User: The target is a YCII-related domain-containing protein from Mycobacterium.

Target sequence: MSTSAHQSALGVGHEVLYFVFSELAGQEPDAIFARLDDHLKFLSQLSSDGILVMGGPLETAEGANSGNGIYVVRAESLAAAEQIVARDPLHQSGIRIPRVNRWNRKKDWSTLPGPGERPWSS

Starting nanobody, numbered sequentially along the chain: QVQLQESGGGLVQAGGSLRLSCAGSGRTLDPLEMAWFRQAPGKEREFVSSISSDGTNTVYRDSVKGRFTIARDNAANAVYLQMNSLKPEDTAVYYCAAFDLEDLKAYWGQGTQVTVSS

Predicted structure:
């Protein structure tokens, strides 16, 4: 029995996804508007294909537009995730540079122990 | 689904002022990030200014900072661009845009011509 590329080594309560931190390459935050329409179309297509899990823009600590964003994708491997992410118009234009990491997402938080049973407090 | 209609463009002398309006219909603009873009003949469309859905975060292209002001009026379902100290280089078709980050969609108006004569 082989472990699927989507199955986490932390067990069945976790799944493997790919976390994308998409950061400005030194431009001002408004640079993203040059490709924002194309970027939204790209994400919409990933969502329609069942690839996009979640995402959104980031703010600075002061609550301003940072020009950075994050999103999470399904892929068969880190290399496959990197190829998907390379097609993002904000990355192709050089406005943003992605960092892609394998992410072991905990799927279910509803099984936290009751009072006196919490593992992190013991 | 939102429709955007710009107005307020025209011919103005350098140093003059214009106020562009963008009226939304079909749905409220309240949850949308709104922006103005412009396109001069033979050039790519470029960002001018944006305003966040709650109106607290505005962004301006460097070449218009201090001269242009974006504002939104939720009661009127409208966004405005006040353009002061206009220069011939501001000549372009100006487009209103709405970005729905929940639905991953962008909406565009038809554009209004601004011409600044020297």
């Amino acid at each position: 029995m082989s472990t699927s590329a989507h199955q986490s080594a932390l067990g069945v309560g976790h799944e493997v996804l790919y976390f994308v931190f998409s950061e400005l390459a030194g431009q001002e935050p408004d640079a993203i508007f040059a490709r924002l329409d194309d970027h939204l179309k790209f994400l919409s297509q990933l969502s329609s294909d069942g690839i996009l899990v979640m995402g959104g823009p980031l703010e600075t600590a002061e609550g301003a537009n940072s020009g950075n964003g994050i999103y999470v994708v399904r892929a068969e491997s880190l290399a496959a995730a990197e190829q998907i992410v390379a097609r993002d118009p904000l990355h192709q234009s050089g406005i943003r540079i992605p960092r892609v990491n394998r992410w072991n997402r905990k799927k279910d938080w509803s099984t936290l122990p009751g009072p006196g049973e919490r593992p992190w407090s013991s | 689904q939102v429709q955007l209609q710009e107005s307020g463009g025209g011919l103005v002398q350098a140093g003059g002022s214009l106020r562009l309006s963008c009226a939304g219909s079909g749905r409220t603009l309240d949850p949308l990030e709104m922006a103005w873009f412009r396109q001069a003949p033979g050039k790519e469309r470029e960002f001018v200014s944006s305003i966040s859905s709650d109106g607290t975060n505005t962004v301006y292209r460097d070449s218009v900072k201090g001269r242009f002001t974006i504002a939104r009026d939720n009661a009127a379902n409208a966004v405005y661009l006040q353009m002061n100290s206009l220069k011939p280089e501001d000549t372009a078709v100006y487009y209103c845009a709405a970005f729905d980050l929940e639905d991953l969609k962008a909406y565009w108006g038809q554009g209004t011509q601004v011409t600044v004569s020297s």

Model: All structures and outcomes here come from comparing computed models, and none is measured.

User: What does Glu33→Ile/Ser53→Ala do to the nanobody?

Model: Computed binding goes up sharply, and this mutant becomes the template. In CDR1, Glu33 only grazes the target's Phe33, whereas Ile33 rests against it. A hydrocarbon side chain plausibly suits that ring better than a carboxylate. Position 53 makes no lasting contact either way, so isoleucine is the likelier cause, though it isn't tested alone.

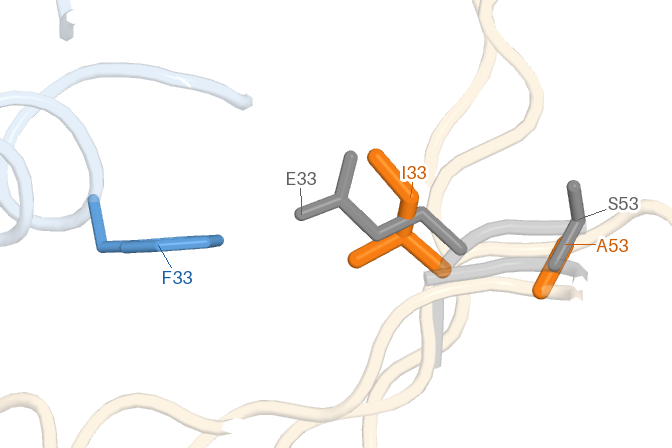
Glu33→Ile/Ser53→Ala by target Phe33, with old side chains gray, new ones orange and target residues blue. Here and below, any dashes link polar atoms that lie close in one sampled model; the discussion ignores those that don't recur across predictions.

User: And Ser50→Glu/Phe99→Thr/Leu101→Phe?

Model: It is predicted to bind far worse. In the template, Ser50 of CDR2 touches target Phe33, while in CDR3 Phe99 covers target Phe33, Leu36 and Leu40, and Leu101 meets target Leu40 and Pro57. The mutant cannot be placed reliably. Adding charge and removing a ring at this greasy patch could both hurt.

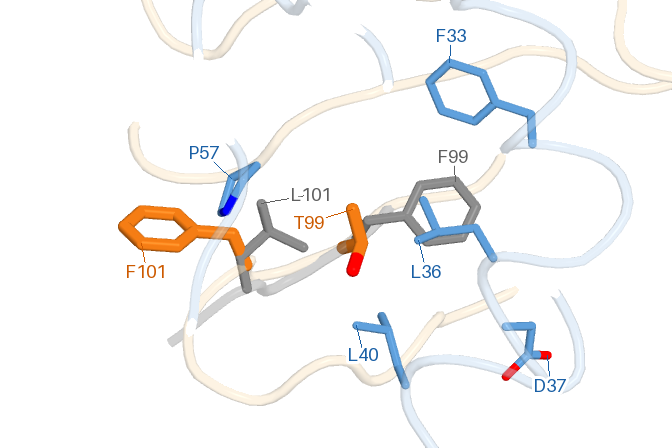
Phe99→Thr/Leu101→Phe laid onto the template's pose, near target Phe33, Leu36, Leu40 and Pro57.

User: How about Ser50→Gly/Asn57→Ser/Leu104→Ile?

Model: This ranks much worse. Gly50 hardly reaches target Phe33, and Phe99 loses that ring, although Val59 picks it up. Ser57 gives up Asn57's contact with target Ala64. Ile104 keeps leucine's partners, target Leu40, Leu43 and Ser44, so the shortened CDR2 side chains look more suspect.

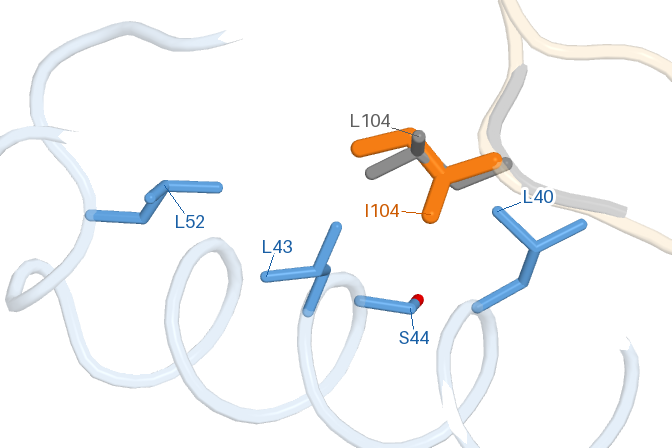
Leu104→Ile beside target Leu40, Leu43 and Ser44.

User: What about Ile33→Leu/Ser50→Ile/Leu101→Asn?

Model: It is a far poorer predicted binder, with no dependable pose. Isoleucine may crowd the space serine occupies beside target Phe33, and polar Asn101 seems a weak replacement for leucine against target Leu40 and Pro57.

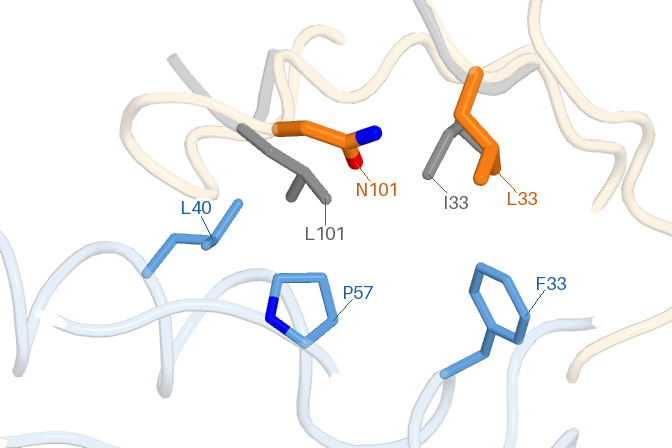
Leu101→Asn/Ile33→Leu overlaid on the template's pose, with target Phe33, Leu40 and Pro57.

User: Ile33→Arg/Ser50→Asn/Phe99→Tyr?

Model: Computed binding goes down steeply, and the docking becomes uncertain. All three positions touch target Phe33 in the template, so bringing a charge, an amide and a hydroxyl there may spoil a largely nonpolar fit.

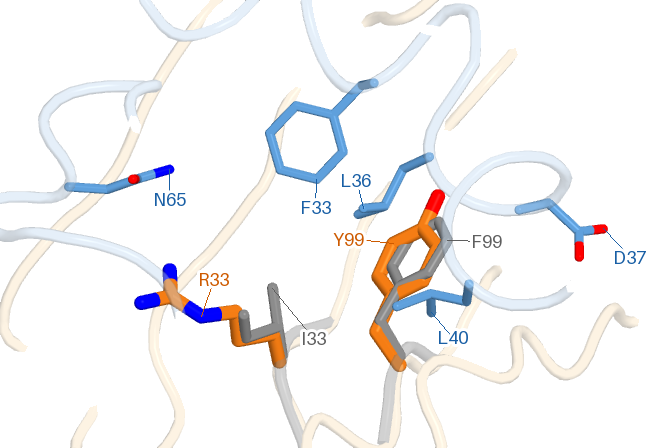
Phe99→Tyr/Ile33→Arg set on the template's pose, near target Phe33, Leu36 and Leu40.

User: What happens with Phe99→Asn/Lys105→Arg/Ala106→Gly?

Model: The mutant ranks far worse and finds no trustworthy pose. It removes both the Phe99 ring and the Ala106 methyl that lies against target Asp37. Lys105 only brushes target Leu40, so that conservative swap probably matters less.

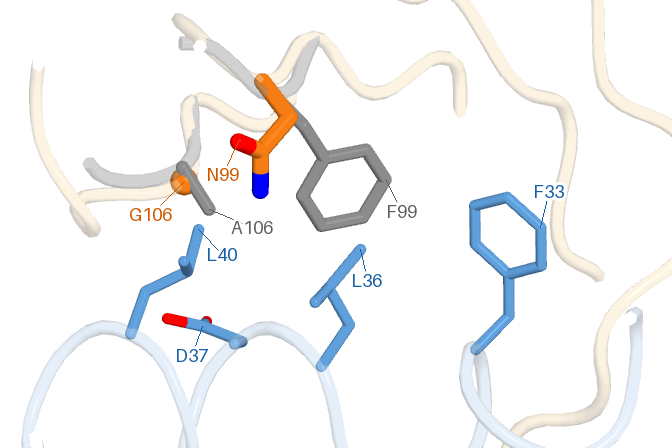
Phe99→Asn/Ala106→Gly laid onto the template's pose, by target Phe33, Leu36, Asp37 and Leu40.

User: And Ser52→Asn/Asn57→Phe in CDR2?

Model: Predicted binding is about unchanged, so the template stays. Phe57 extends the contact from target Ala64 to Gly63 in the same loop, without evident benefit. Position 52 remains clear of the target.

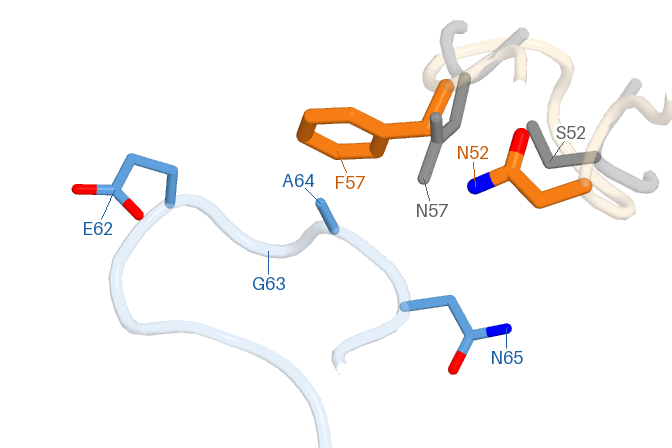
Asn57→Phe/Ser52→Asn by the target stretch from Glu62 to Asn65.

User: How does Ser50→Met/Lys105→Tyr/Ala106→Lys fare?

Model: It is predicted to bind much worse, and its placement is unreliable. Ser50 and Ala106 are small residues against target Phe33 and Asp37. Long replacements may not fit, even though lysine could in principle pair with the aspartate.

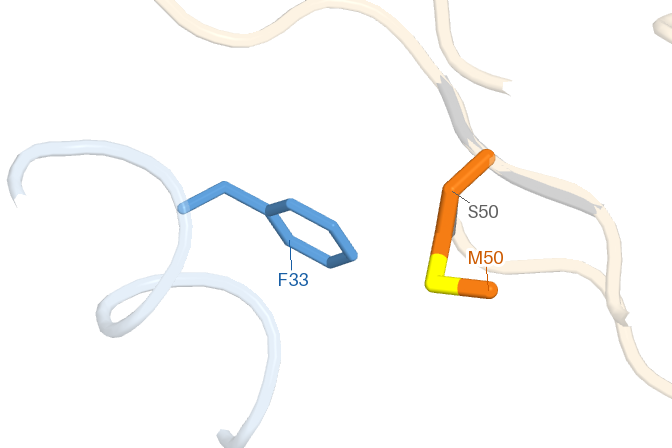
Ser50→Met superimposed on the template's pose, next to target Phe33.

User: Pro31→Asn/Ile33→Leu/Thr56→Arg?

Model: It ranks about level with the template and is not kept. Leu33 takes over isoleucine's contact with target Phe33, suggesting that either aliphatic side chain serves. Positions 31 and 56 stay off the target, and Leu101 loses target Pro57 at no apparent cost.

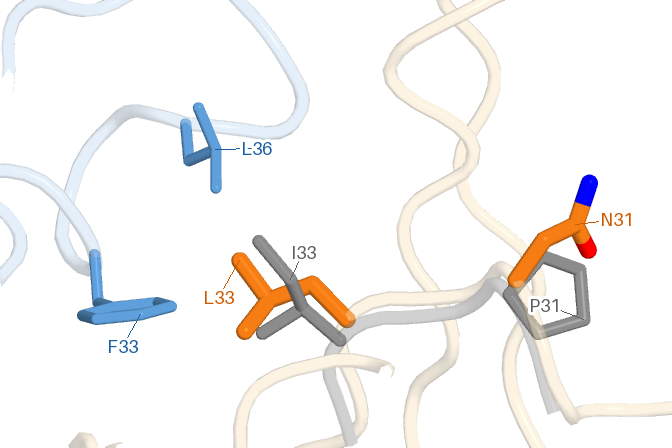
Ile33→Leu/Pro31→Asn, with target Phe33 and Leu36.

User: What about Ser50→Gly/Leu101→Gln/Lys105→Arg?

Model: Computed binding goes down. Gly50 loses target Phe33, and Gln101 keeps target Pro57 but lets go of Leu40, which Arg105 merely skims, as lysine does. Thinner coverage of those hydrophobic residues is a reasonable explanation.

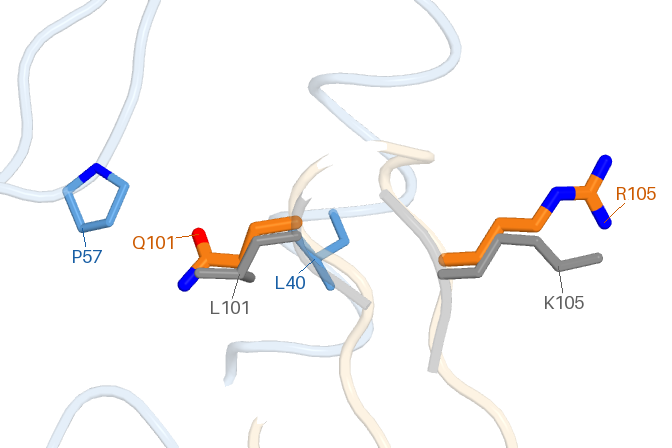
Leu101→Gln/Lys105→Arg near target Leu40 and Pro57.

User: And Phe99→Tyr/Leu101→Phe?

Model: This is a much poorer predicted binder, lacking a credible pose. The edits look conservative, but both enlarge side chains that share target Leu40. The fit may leave little room for an extra hydroxyl or ring.

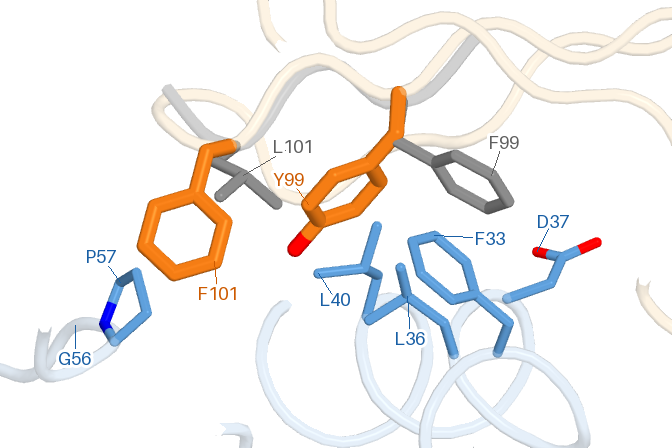
Phe99→Tyr/Leu101→Phe placed on the template's pose, by target Phe33, Leu36, Leu40 and Pro57.

User: Phe99→Leu/Leu104→Phe/Ala106→Tyr?

Model: It ranks far worse, with no settled docking. The ring at 99 is gone, and new rings replace the residues facing target Asp37, Leu40, Leu43 and Ser44. CDR3 stays hydrophobic, so shape probably matters as well as greasiness.

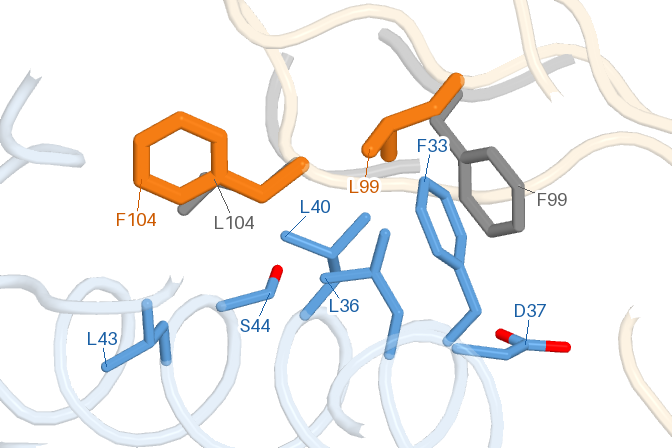
Leu104→Phe/Phe99→Leu overlaid on the template's pose, along target Phe33, Leu36, Leu40 and Leu43.

User: What does Ile33→Val/Phe99→Ile/Lys105→Arg do?

Model: It is predicted to bind worse, and in a different pose. Val33 now meets target Gln92, Ile99 meets target Gly94 and Ile97, and Arg105 has no stable partner. Trimming two side chains around target Phe33 may weaken the anchor for the original pose.

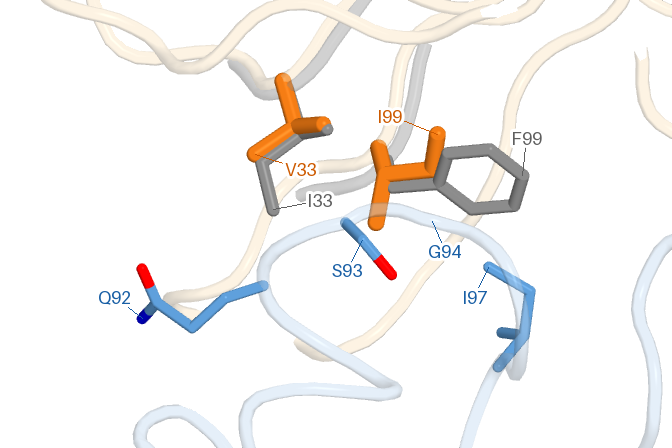
Phe99→Ile/Ile33→Val, with the old binder laid onto the new pose by target Gln92, Gly94 and Ile97.

User: And Asp30→Ser/Ser52→Asn/Val59→Tyr?

Model: Computed binding goes up, making this the new template. In CDR2, Val59 touches only target Asp30. Tyr59 also reaches target Pro29 and Asn65, hydrogen bonding to the latter's backbone. A large ring with a polar tip seems well suited to spanning helix and loop. Binder positions 30 and 52 make no lasting contact, so tyrosine is the probable contributor.

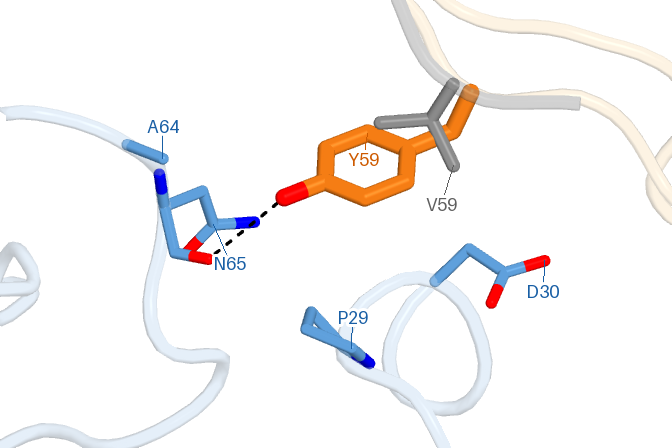
Val59→Tyr among target Pro29, Asp30, Ala64 and Asn65.

User: How about Thr28→Ser/Thr56→Arg/Asn57→Phe?

Model: This is a better predicted binder and takes over as the template. Arg56 hydrogen bonds to the backbone of target Glu62, where threonine has no contact. Phe57 lies along target Glu62, Gly63 and Ala64, while asparagine meets only Ala64. Position 28 stays away. Arg56 and Phe57 each appeared earlier in mutants with no gain, so they may depend on each other or on Tyr59.

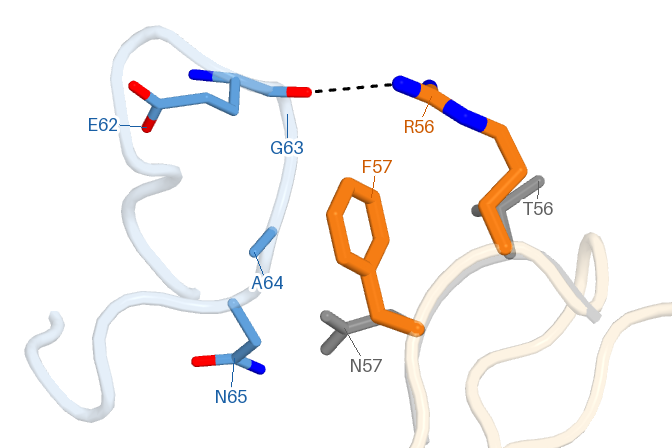
Asn57→Phe/Thr56→Arg beside target Glu62, Gly63, Ala64 and Asn65.

User: Ile33→Leu/Phe57→Asn/Tyr59→Val?

Model: The mutant ranks worse. Leu33 still meets target Phe33, but Asn57 only grazes target Ala64 and Asn65, and Val59 retains just target Asp30. The backbone hydrogen bonds from positions 56 and 59 vanish, as does Leu101's contact with target Pro57. This suggests the two rings help hold CDR2 against the target loop.

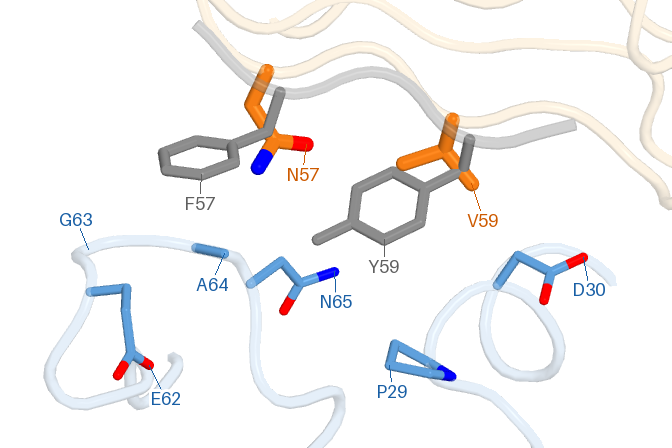
Tyr59→Val/Phe57→Asn near target Pro29, Asp30 and Glu62 to Asn65.

User: What happens with Phe57→His/Phe99→Trp?

Model: Computed binding goes down heavily, and no convincing pose emerges. Tryptophan may be too large for Phe99's place among target Phe33, Leu36, Asp37 and Leu40. Histidine also puts a more polar ring against the target loop, so the cause is unresolved.

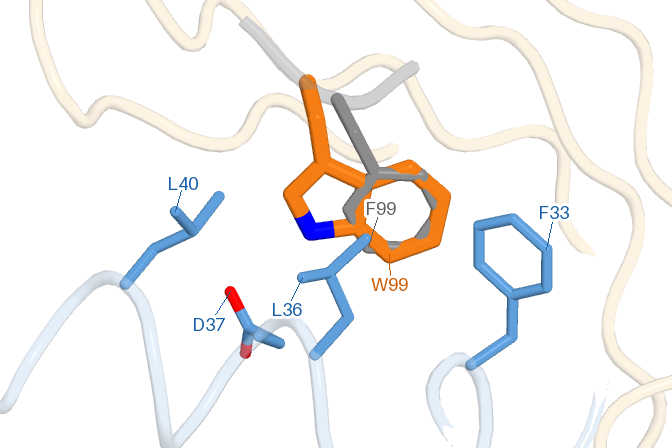
Phe99→Trp with target Phe33, Leu36, Asp37 and Leu40.

User: And Phe57→Tyr/Asp103→Asn/Ala106→Ser?

Model: It is predicted to bind about as well, leaving the template in place. Tyr57 keeps target Gly63 and Ala64 and hydrogen bonds to the Glu62 backbone. Ser106 bonds to target Asp37, but framework Trp108 loses its own bond there, and Tyr59 slips off target Pro29 and Asp30. Position 103 stays out of contact. Gains and losses appear to cancel.

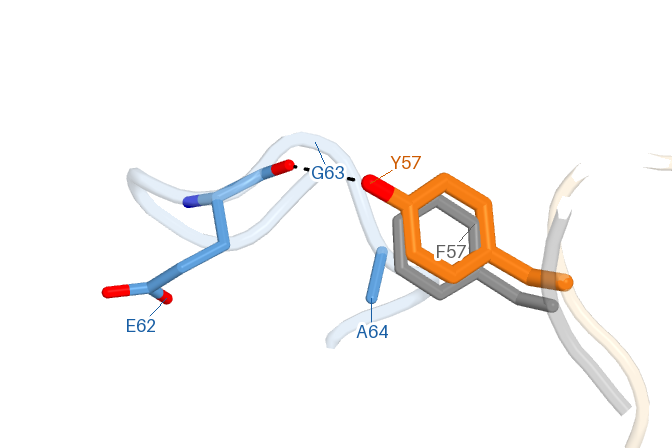
Phe57→Tyr by target Glu62, Gly63 and Ala64.

User: Phe57→Leu/Asp100→Leu?

Model: This ranks much worse and cannot be positioned with confidence. Leucine lacks the flat face Phe57 offers the target loop. Asp100 scarcely touches target Leu40, but might support the shape of CDR3, which contacts alone cannot show.

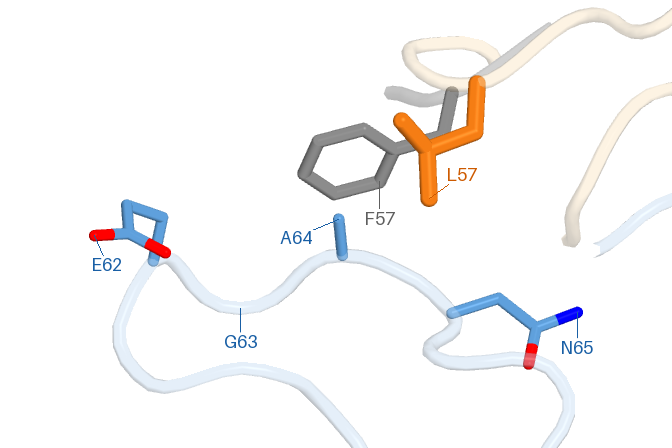
Phe57→Leu alongside target Glu62 to Asn65.

User: Which design comes out best overall?

Model: The template carrying Thr28→Ser/Asp30→Ser/Glu33→Ile/Ser52→Asn/Ser53→Ala/Thr56→Arg/Asn57→Phe/Val59→Tyr. It is predicted to bind far better than the starting nanobody, with a confidently modelled interface.

Its sequence: QVQLQESGGGLVQAGGSLRLSCAGSGRSLSPLIMAWFRQAPGKEREFVSSINADGRFTYYRDSVKGRFTIARDNAANAVYLQMNSLKPEDTAVYYCAAFDLEDLKAYWGQGTQVTVSS

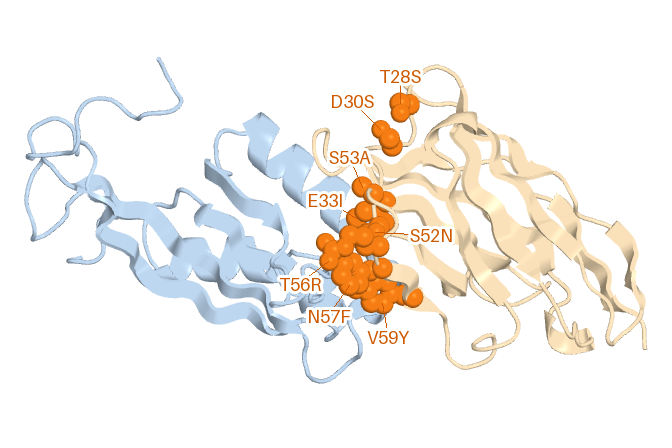
The final complex, with the target pale blue, the binder pale orange and side chains that differ from the start as orange spheres.

User: So what does this target want from a binder?

Model: The predictions favor a close, mostly hydrophobic fit around target Phe33 and the helical surface running to Ser44. That means isoleucine or leucine at binder position 33, framework Phe37 and Phe47, a small serine at 50, and Phe99, Leu101 and Leu104 in CDR3. Target Asp37 is met by a small residue at 106 and a hydrogen bond from Trp108.

For the target loop from Glu62 to Asn65, they favor aromatic cover and backbone hydrogen bonds: Arg56, phenylalanine or tyrosine at 57, and Tyr59.

They argue against charge beside target Phe33, bulk at 106, and replacing Ser50, Phe99, Leu101 or Leu104, even with similar residues. Every mutant combines several edits, so these preferences for individual positions remain inferences.